Engineer: The target is a bacterial CSD domain-containing protein: MNQGTIKRIFRDKGFGFIAADDGREVFFHRSELIGVEMEALSEGDSLTFEVIKGQKGPQAAKIKKT

The starting nanobody, numbered sequentially along its chain, is: QVQLVETGGGLVQAGGSLRLSCAASGSISSNYYFGWFRQAPGKEREFVATISWSTGRTYYADSVKGRFTISRDNGKNMVYLQMHSLKPEDTAIYYCAAGDLRGAFQYGVADYWGQGTQVTVSS

Modelled complex:
């Protein structure tokens, strides 16, 4: 289980980036959010997530707000 | 508050070479990445290359690996794109970009953009 905070949100594009506690910059898409809408998220919010390998680098899956 | 101005575009024959320059001014942070993007007519803007301002580490799109080289000169606040073995498919407006999210460049996102410089490669 990975943890991190939202570094940047691009709401009009439906994605953003997490500053993971392990130092990685991890992409997330709104389709992987569980129990929260993107409109309720803010930069600095804490998330838990799994990391999967994406075509353009690491991506977050099964994302929950903590 | 970063301004970016590209120069060096022009017309070149296939197989030729061209060097683009990007002059950066304003508040440049050491943790920024600078990069080049391009947009051909009727296509989406696509990532070309990026370089870490502090470390000089580079990343390239597969379509340009081995032909293009990104570099920077911290002392002159310049970023360059050296292009070799140019193909008609490289024809595009080339944009200099900057931001603190390296991964965002591969999704077409940066915090600062230049106005672009036209590169045209004739066959």
């Amino acid at each position: 289980m990975n943890q991190g905070t939202i570094k940047r949100i691009f709401r009009d594009k439906g994605f953003g980036f997490i500053a993971a506690d392990d130092g990685r910059e991890v992409f997330f898409h709104r389709s992987e959010l569980i129990g929260v809408e993107m409109e309720a998220l803010s930069e600095g919010d804490s998330l838990t997530f799994e990391v999967i390998k994406g075509q353009k680098g690491p991506q977050a899956a099964k994302i929950k707000k903590t | 508050q970063v301004q970016l101005v590209e120069t060096g575009g022009g017309l070149v024959q296939a197989g030729g070479s061209l060097r683009l320059s990007c002059a950066a001014s304003g508040s440049i942070s050491s943790n920024y990445y600078f990069g080049w993007f391009r947009q051909a007519p009727g296509k989406e803007r696509e990532f070309v290359a990026t370089i870490s301002w502090s470390t000089g580490r580079t990343y390239y799109a597969d379509s340009v690996k081995g032909r293009f080289t990104i570099s920077r000169d911290n002392g002159k606040n310049m970023v360059y794109l050296q292009m070799h073995s140019l193909k008609p498919e490289d024809t595009a407006i080339y944009y200099c970009a900057a931001g603190d999210l390296r991964g965002a460049f591969q999704y077409g996102v940066a915090d600062y953009w230049g106005q672009g410089t036209q590169v045209t490669v004739s066959s």

Analyst: The structures and binding effects, however plausible, are only predicted, not measured.

Engineer: The first round swaps the binder's tyrosine 107 to threonine. Is that predicted to improve on the starting design?

Analyst: No, it's a large step backward. Tyr107, in the binder's CDR3 loop, rests against the target's Phe17, Phe27 and Lys56, while the threonine variant has no reliable pose. Threonine is probably too short to cover that aromatic patch. Tyrosine stays.

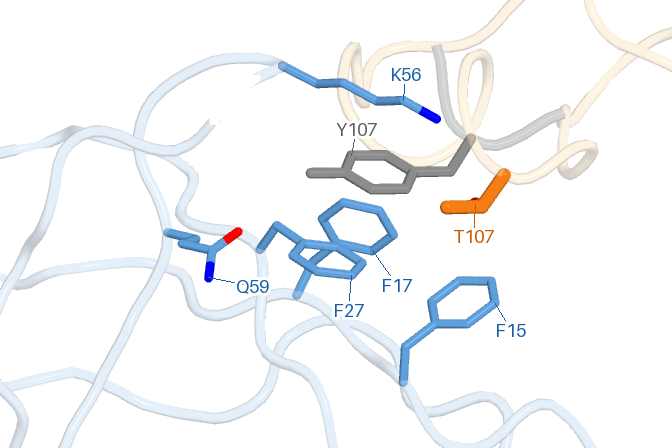
Tyrosine 107 to threonine near the target's Phe17, Phe27 and Lys56, with the old side chain gray, the new one orange and target residues blue. Only one of the repeated predictions is pictured each time, with dashes for its possible hydrogen bonds; the text follows the consensus of the predictions, so the two can differ.

Engineer: Is the binder's valine 109 to asparagine predicted to bind better, worse or the same?

Analyst: Worse. Val109, also in CDR3, touches the target's Phe10, Lys13 and Phe15. With asparagine the complex becomes uncertain, plausibly because a polar amide is a poor partner for phenyl rings. Valine remains.

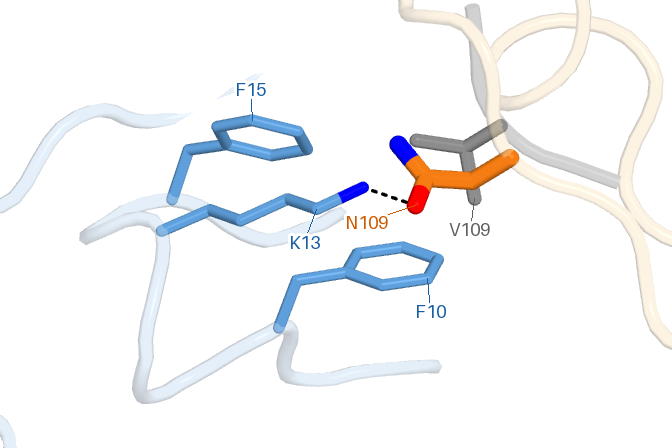
Valine 109 to asparagine beside the target's Phe10, Lys13 and Phe15.

Engineer: Does swapping leucine 101 to phenylalanine, in the same loop, leave predicted affinity intact?

Analyst: No, it drops. Leu101 nestles among the target's Lys7, Arg8, Phe10, Phe17 and Glu25, and the variant can't be placed with confidence. A rigid ring may not fit there, so leucine is kept.

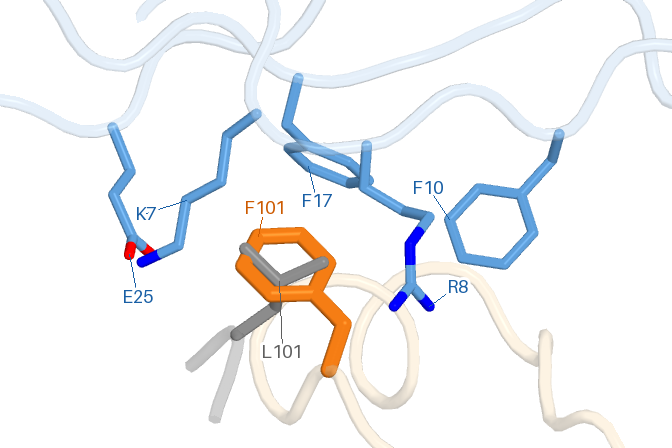
Leucine 101 to phenylalanine among the target's Lys7, Arg8, Phe10, Phe17 and Glu25.

Engineer: Is predicted binding better after glutamine 106 to phenylalanine in CDR3, or not?

Analyst: Better, yes. Gln106 makes a backbone hydrogen bond with the target's Lys56. Phenylalanine keeps it and also leans on that lysine, whose long hydrocarbon stem can suit an aromatic ring. This becomes the best design so far.

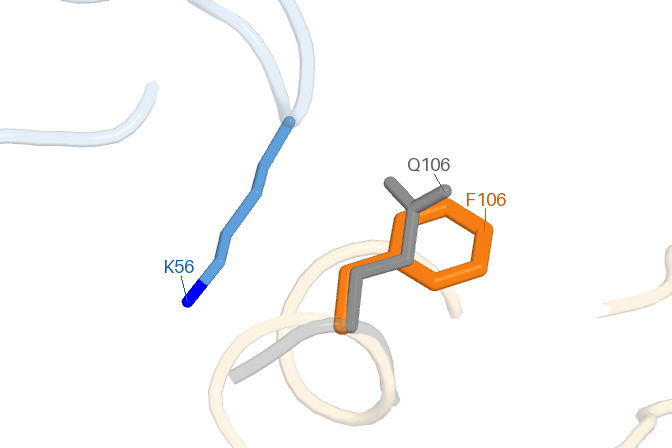
Glutamine 106 to phenylalanine next to the target's Lys56.

Engineer: On that design, does tyrosine 107 to methionine push predicted affinity up or down?

Analyst: Down. The binder's Tyr107 now lies against the target's Phe15 as well as Phe17, Phe27 and Lys56. Methionine yields no dependable pose. It is long and hydrophobic, but may lack the flat face this patch prefers, so the swap is dropped.

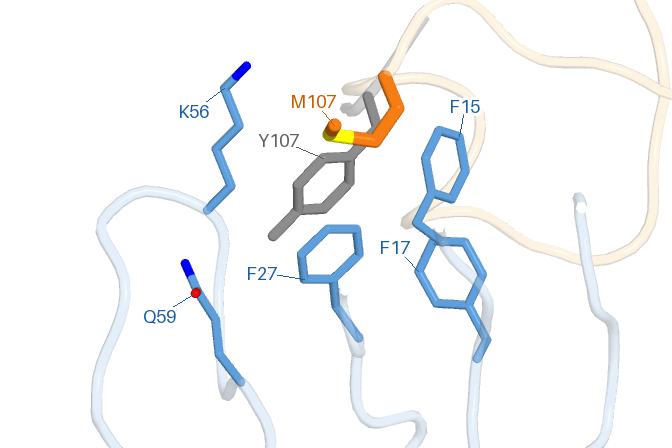
Tyrosine 107 to methionine near the target's Phe15, Phe17, Phe27 and Lys56.

Engineer: Is the binder's leucine 101 to tyrosine a predicted improvement on the best design so far?

Analyst: No, a big step backward. Leucine's fit around the target's Lys7, Arg8 and Phe17 gives way to an unsettled complex. As with phenylalanine, the ring seems the wrong shape, and the hydroxyl adds further bulk. Leucine stays.

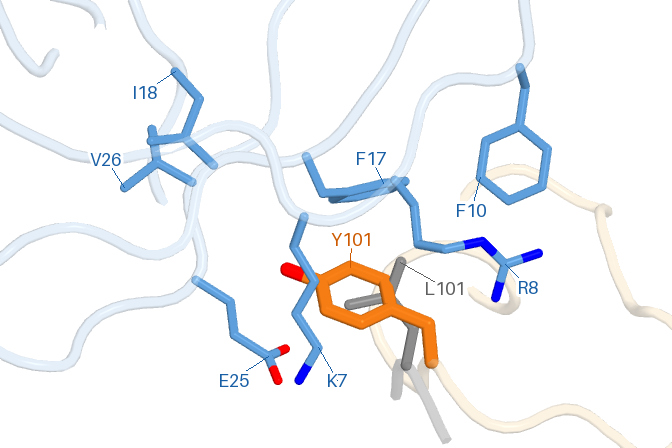
Leucine 101 to tyrosine among the target's Lys7, Arg8, Phe10, Phe17 and Glu25.

Engineer: Does alanine 104 to glutamate, in CDR3, come out better, worse or the same?

Analyst: Much worse, by the prediction. Ala104 sets its methyl group against the target's Phe17, whereas the glutamate variant finds no convincing position. Both the extra size and a charge beside the ring could be responsible. Alanine is retained.

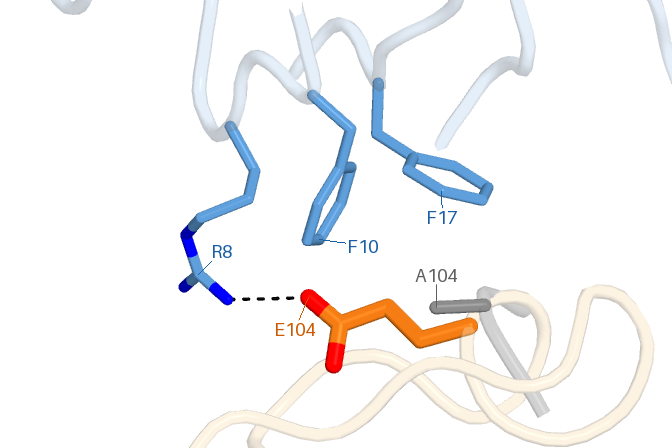
Alanine 104 to glutamate near the target's Arg8, Phe10 and Phe17.

Engineer: Does modelled affinity stay intact when its neighbor changes, glycine 103 to leucine?

Analyst: It actually increases. Gly103 only grazes the target's Phe17 and Glu25. Leucine packs against both, reaches Val26 and Phe27, and has a backbone hydrogen bond with Glu25. The binder's Val109 also gains contact with Phe17. Leucine apparently fills space that glycine leaves empty, and it joins Phe106 in the best design so far.

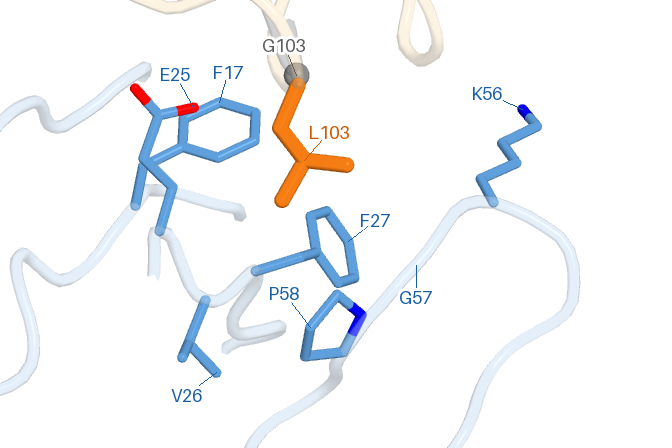
Glycine 103 to leucine beside the target's Phe17, Glu25, Val26 and Phe27.

Engineer: Is computed binding better after the binder's tyrosine 107 to leucine, or not?

Analyst: Not better, and far worse. Tyrosine spans the target's Phe15, Phe17, Phe27 and Lys56, but leucine gives no trustworthy pose. Together with threonine and methionine, that suggests hydrophobicity alone can't replace the ring. Tyr107 holds its place.

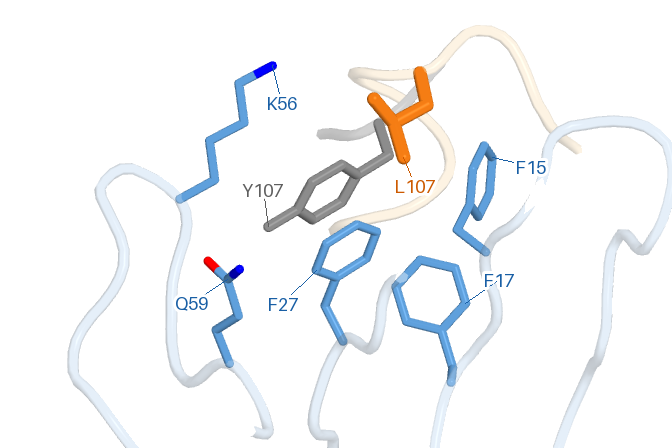
Tyrosine 107 to leucine near the target's Phe15, Phe17, Phe27 and Lys56.

Engineer: Which way does aspartate 100 to tyrosine, in CDR3, push expected affinity?

Analyst: Down. Asp100 forms a salt bridge with the target's Arg8, while tyrosine merely brushes Glu25. The likely cost is giving up a charge pair for almost no packing, so aspartate stays.

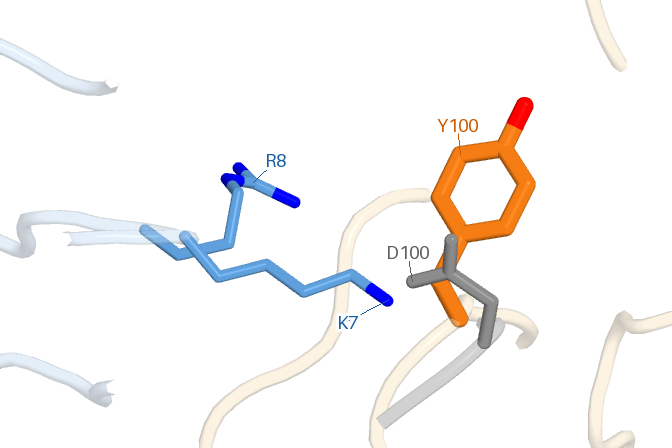
Aspartate 100 to tyrosine near the target's Lys7 and Arg8.

Engineer: Is the binder's valine 109 to leucine predicted to be an improvement?

Analyst: No, roughly equal. Leucine keeps valine's contacts with the target's Phe10, Phe15 and Phe17 but loses Lys13. Elsewhere, the binder's Asp100 gains a backbone hydrogen bond with the target's Lys7, and Tyr107 slips off Phe15. These changes may cancel out. Either aliphatic side chain seems acceptable, and valine is carried forward.

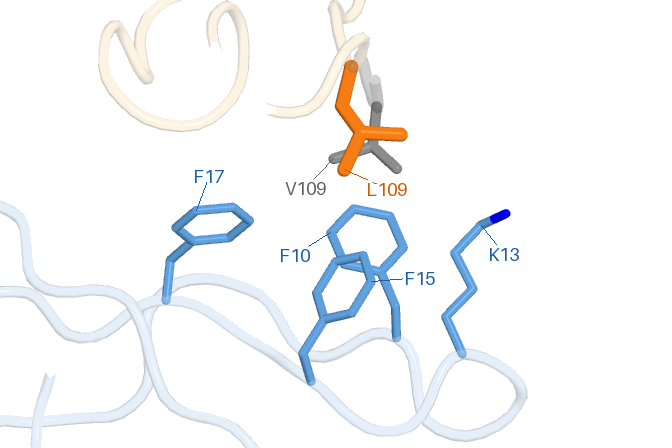
Valine 109 to leucine beside the target's Phe10, Lys13, Phe15 and Phe17.

Engineer: Is the binder's leucine 101 to glutamate modelled as better, worse or the same?

Analyst: Far worse. Leucine here touches the target's Lys7, Arg8, Phe17 and Glu25, and with glutamate the arrangement is in doubt. Despite the positive charges nearby, the site probably wants nonpolar packing, and Glu25 could repel another acid. The swap is discarded.

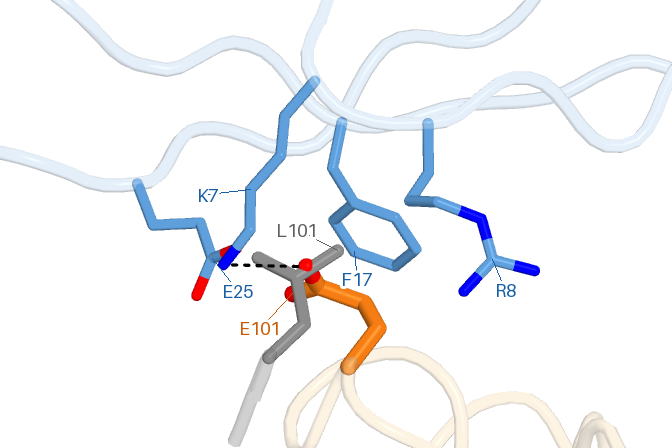
Leucine 101 to glutamate among the target's Lys7, Arg8, Phe17 and Glu25.

Engineer: Does the binder's alanine 104 to isoleucine preserve predicted affinity?

Analyst: No, it falls sharply. Isoleucine still meets the target's Phe17, as alanine does, but the binder's Val109 loses its contact with that ring. That alone hardly explains so large a drop. With glutamate also faring badly, I infer there is little room here. Alanine remains.

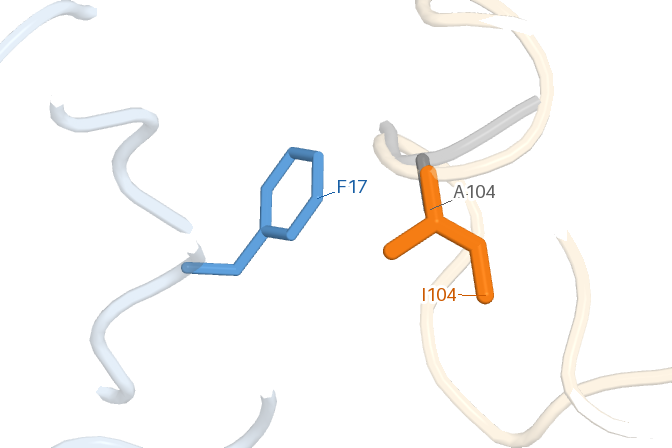
Alanine 104 to isoleucine against the target's Phe17.

Engineer: Is predicted binding better after the binder's leucine 101 to isoleucine?

Analyst: Better, yes. Isoleucine keeps leucine's packing with the target's Lys7, Arg8 and Phe17 and lets go of Glu25, while the binder's Asp100 gains a backbone hydrogen bond with Lys7. Branching closer to the backbone may seat the loop more comfortably. Ile101 enters the best design so far.

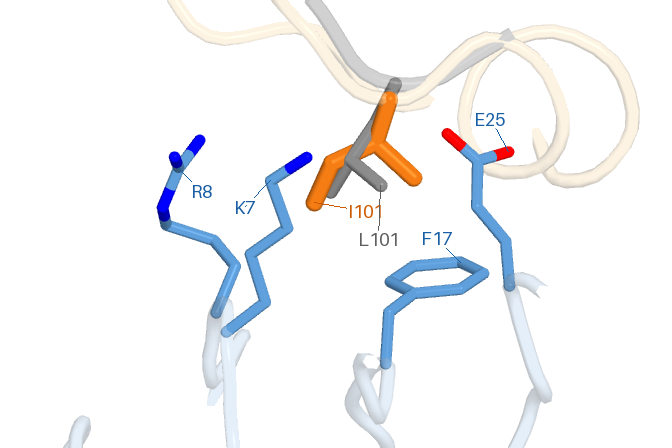
Leucine 101 to isoleucine among the target's Lys7, Arg8, Phe17 and Glu25.

Engineer: From there, does isoleucine 101 to glutamine push computed affinity up or down?

Analyst: Down, a long way. Isoleucine's packing with the target's Lys7, Arg8 and Phe17 is replaced by an uncertain pose. Glutamine is neutral, so glutamate's charge is probably not the whole problem, and polarity itself seems unwelcome. Isoleucine stays.

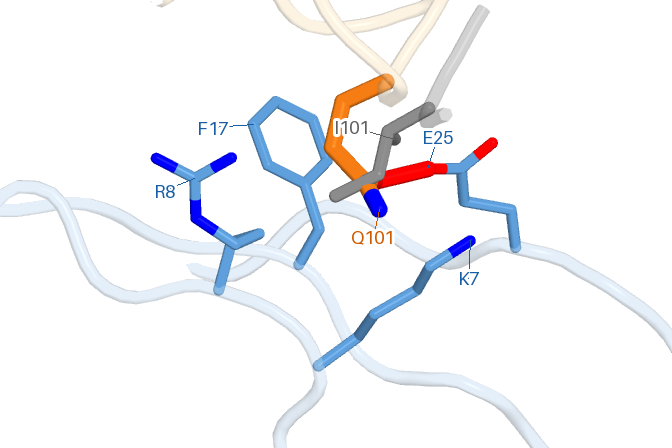
Isoleucine 101 to glutamine among the target's Lys7, Arg8, Phe17 and Glu25.

Engineer: Is alanine 110 to phenylalanine, in CDR3, expected to improve on the best design so far?

Analyst: No, it's a major step backward. Ala110 scarcely reaches the target's Phe10, yet the variant has no credible pose. The contacts don't explain this, though a bulky ring might disturb the loop's shape. Alanine is kept.

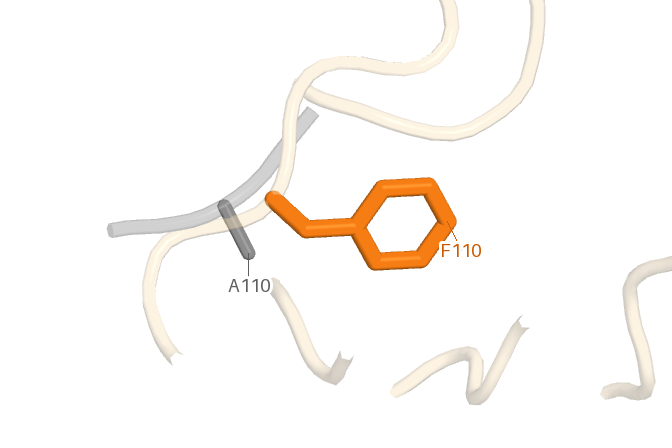
Close-up of the binder's alanine 110 to phenylalanine.

Engineer: Is arginine 102 to phenylalanine, also in CDR3, predicted to be better, worse or the same?

Analyst: Better. Both residues make a backbone hydrogen bond with the target's Glu25, which needs no particular side chain. No new contact accounts for the gain, so its cause is unclear. Phe102 is carried forward.

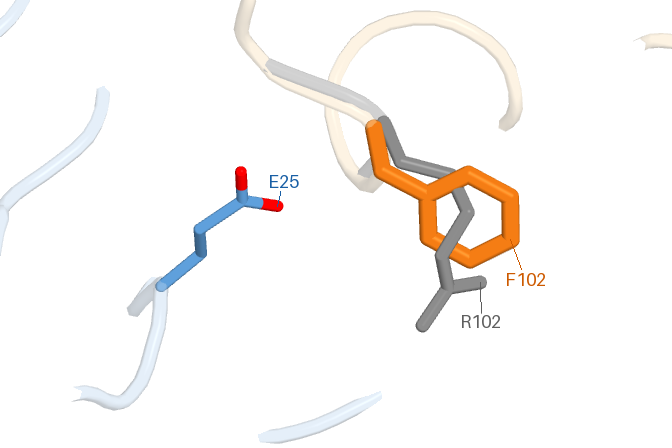
Arginine 102 to phenylalanine beside the target's Glu25.

Engineer: Which design comes out best overall?

Analyst: The one combining Ile101, Phe102, Leu103 and Phe106. It is predicted to bind far better than the start, with a confidently modelled interface: QVQLVETGGGLVQAGGSLRLSCAASGSISSNYYFGWFRQAPGKEREFVATISWSTGRTYYADSVKGRFTISRDNGKNMVYLQMHSLKPEDTAIYYCAAGDIFLAFFYGVADYWGQGTQVTVSS

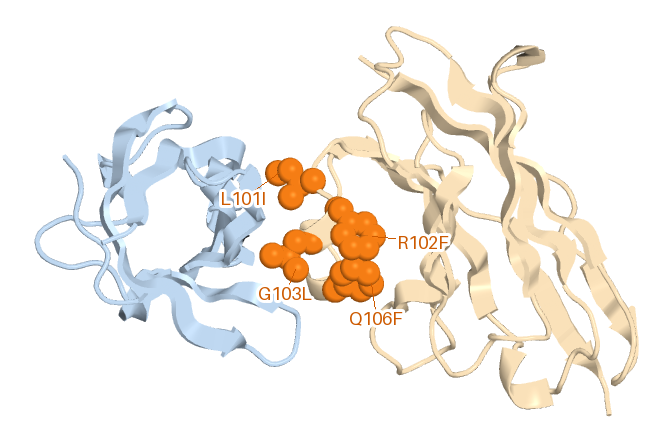
The final complex, with the target pale blue, the binder pale orange and the side chains that differ from the start as orange spheres.

Engineer: So what does this target want from a binder?

Analyst: The predictions favor a largely hydrophobic CDR3 covering the target's exposed Phe10, Phe15, Phe17 and Phe27. On the binder, that means tyrosine at 107, isoleucine at 101, leucine at 103, valine or leucine at 109, and a small alanine at 104. Phenylalanine is favored at 106, against the target's Lys56, and at 102.

Polar contacts complete the modelled interface. The binder's Phe102 and Leu103 have backbone hydrogen bonds with the target's Glu25, Phe106 with Lys56, and Asp100 with Lys7. The binder's Asp111 supplies the final design's salt bridge to the target's Arg8.

The predictions argue against aromatic or polar side chains at 101, non-aromatic replacements at 107, asparagine at 109, tyrosine at 100, and added bulk at 104 or 110. Hydrophobicity appears to help only where the shape fits.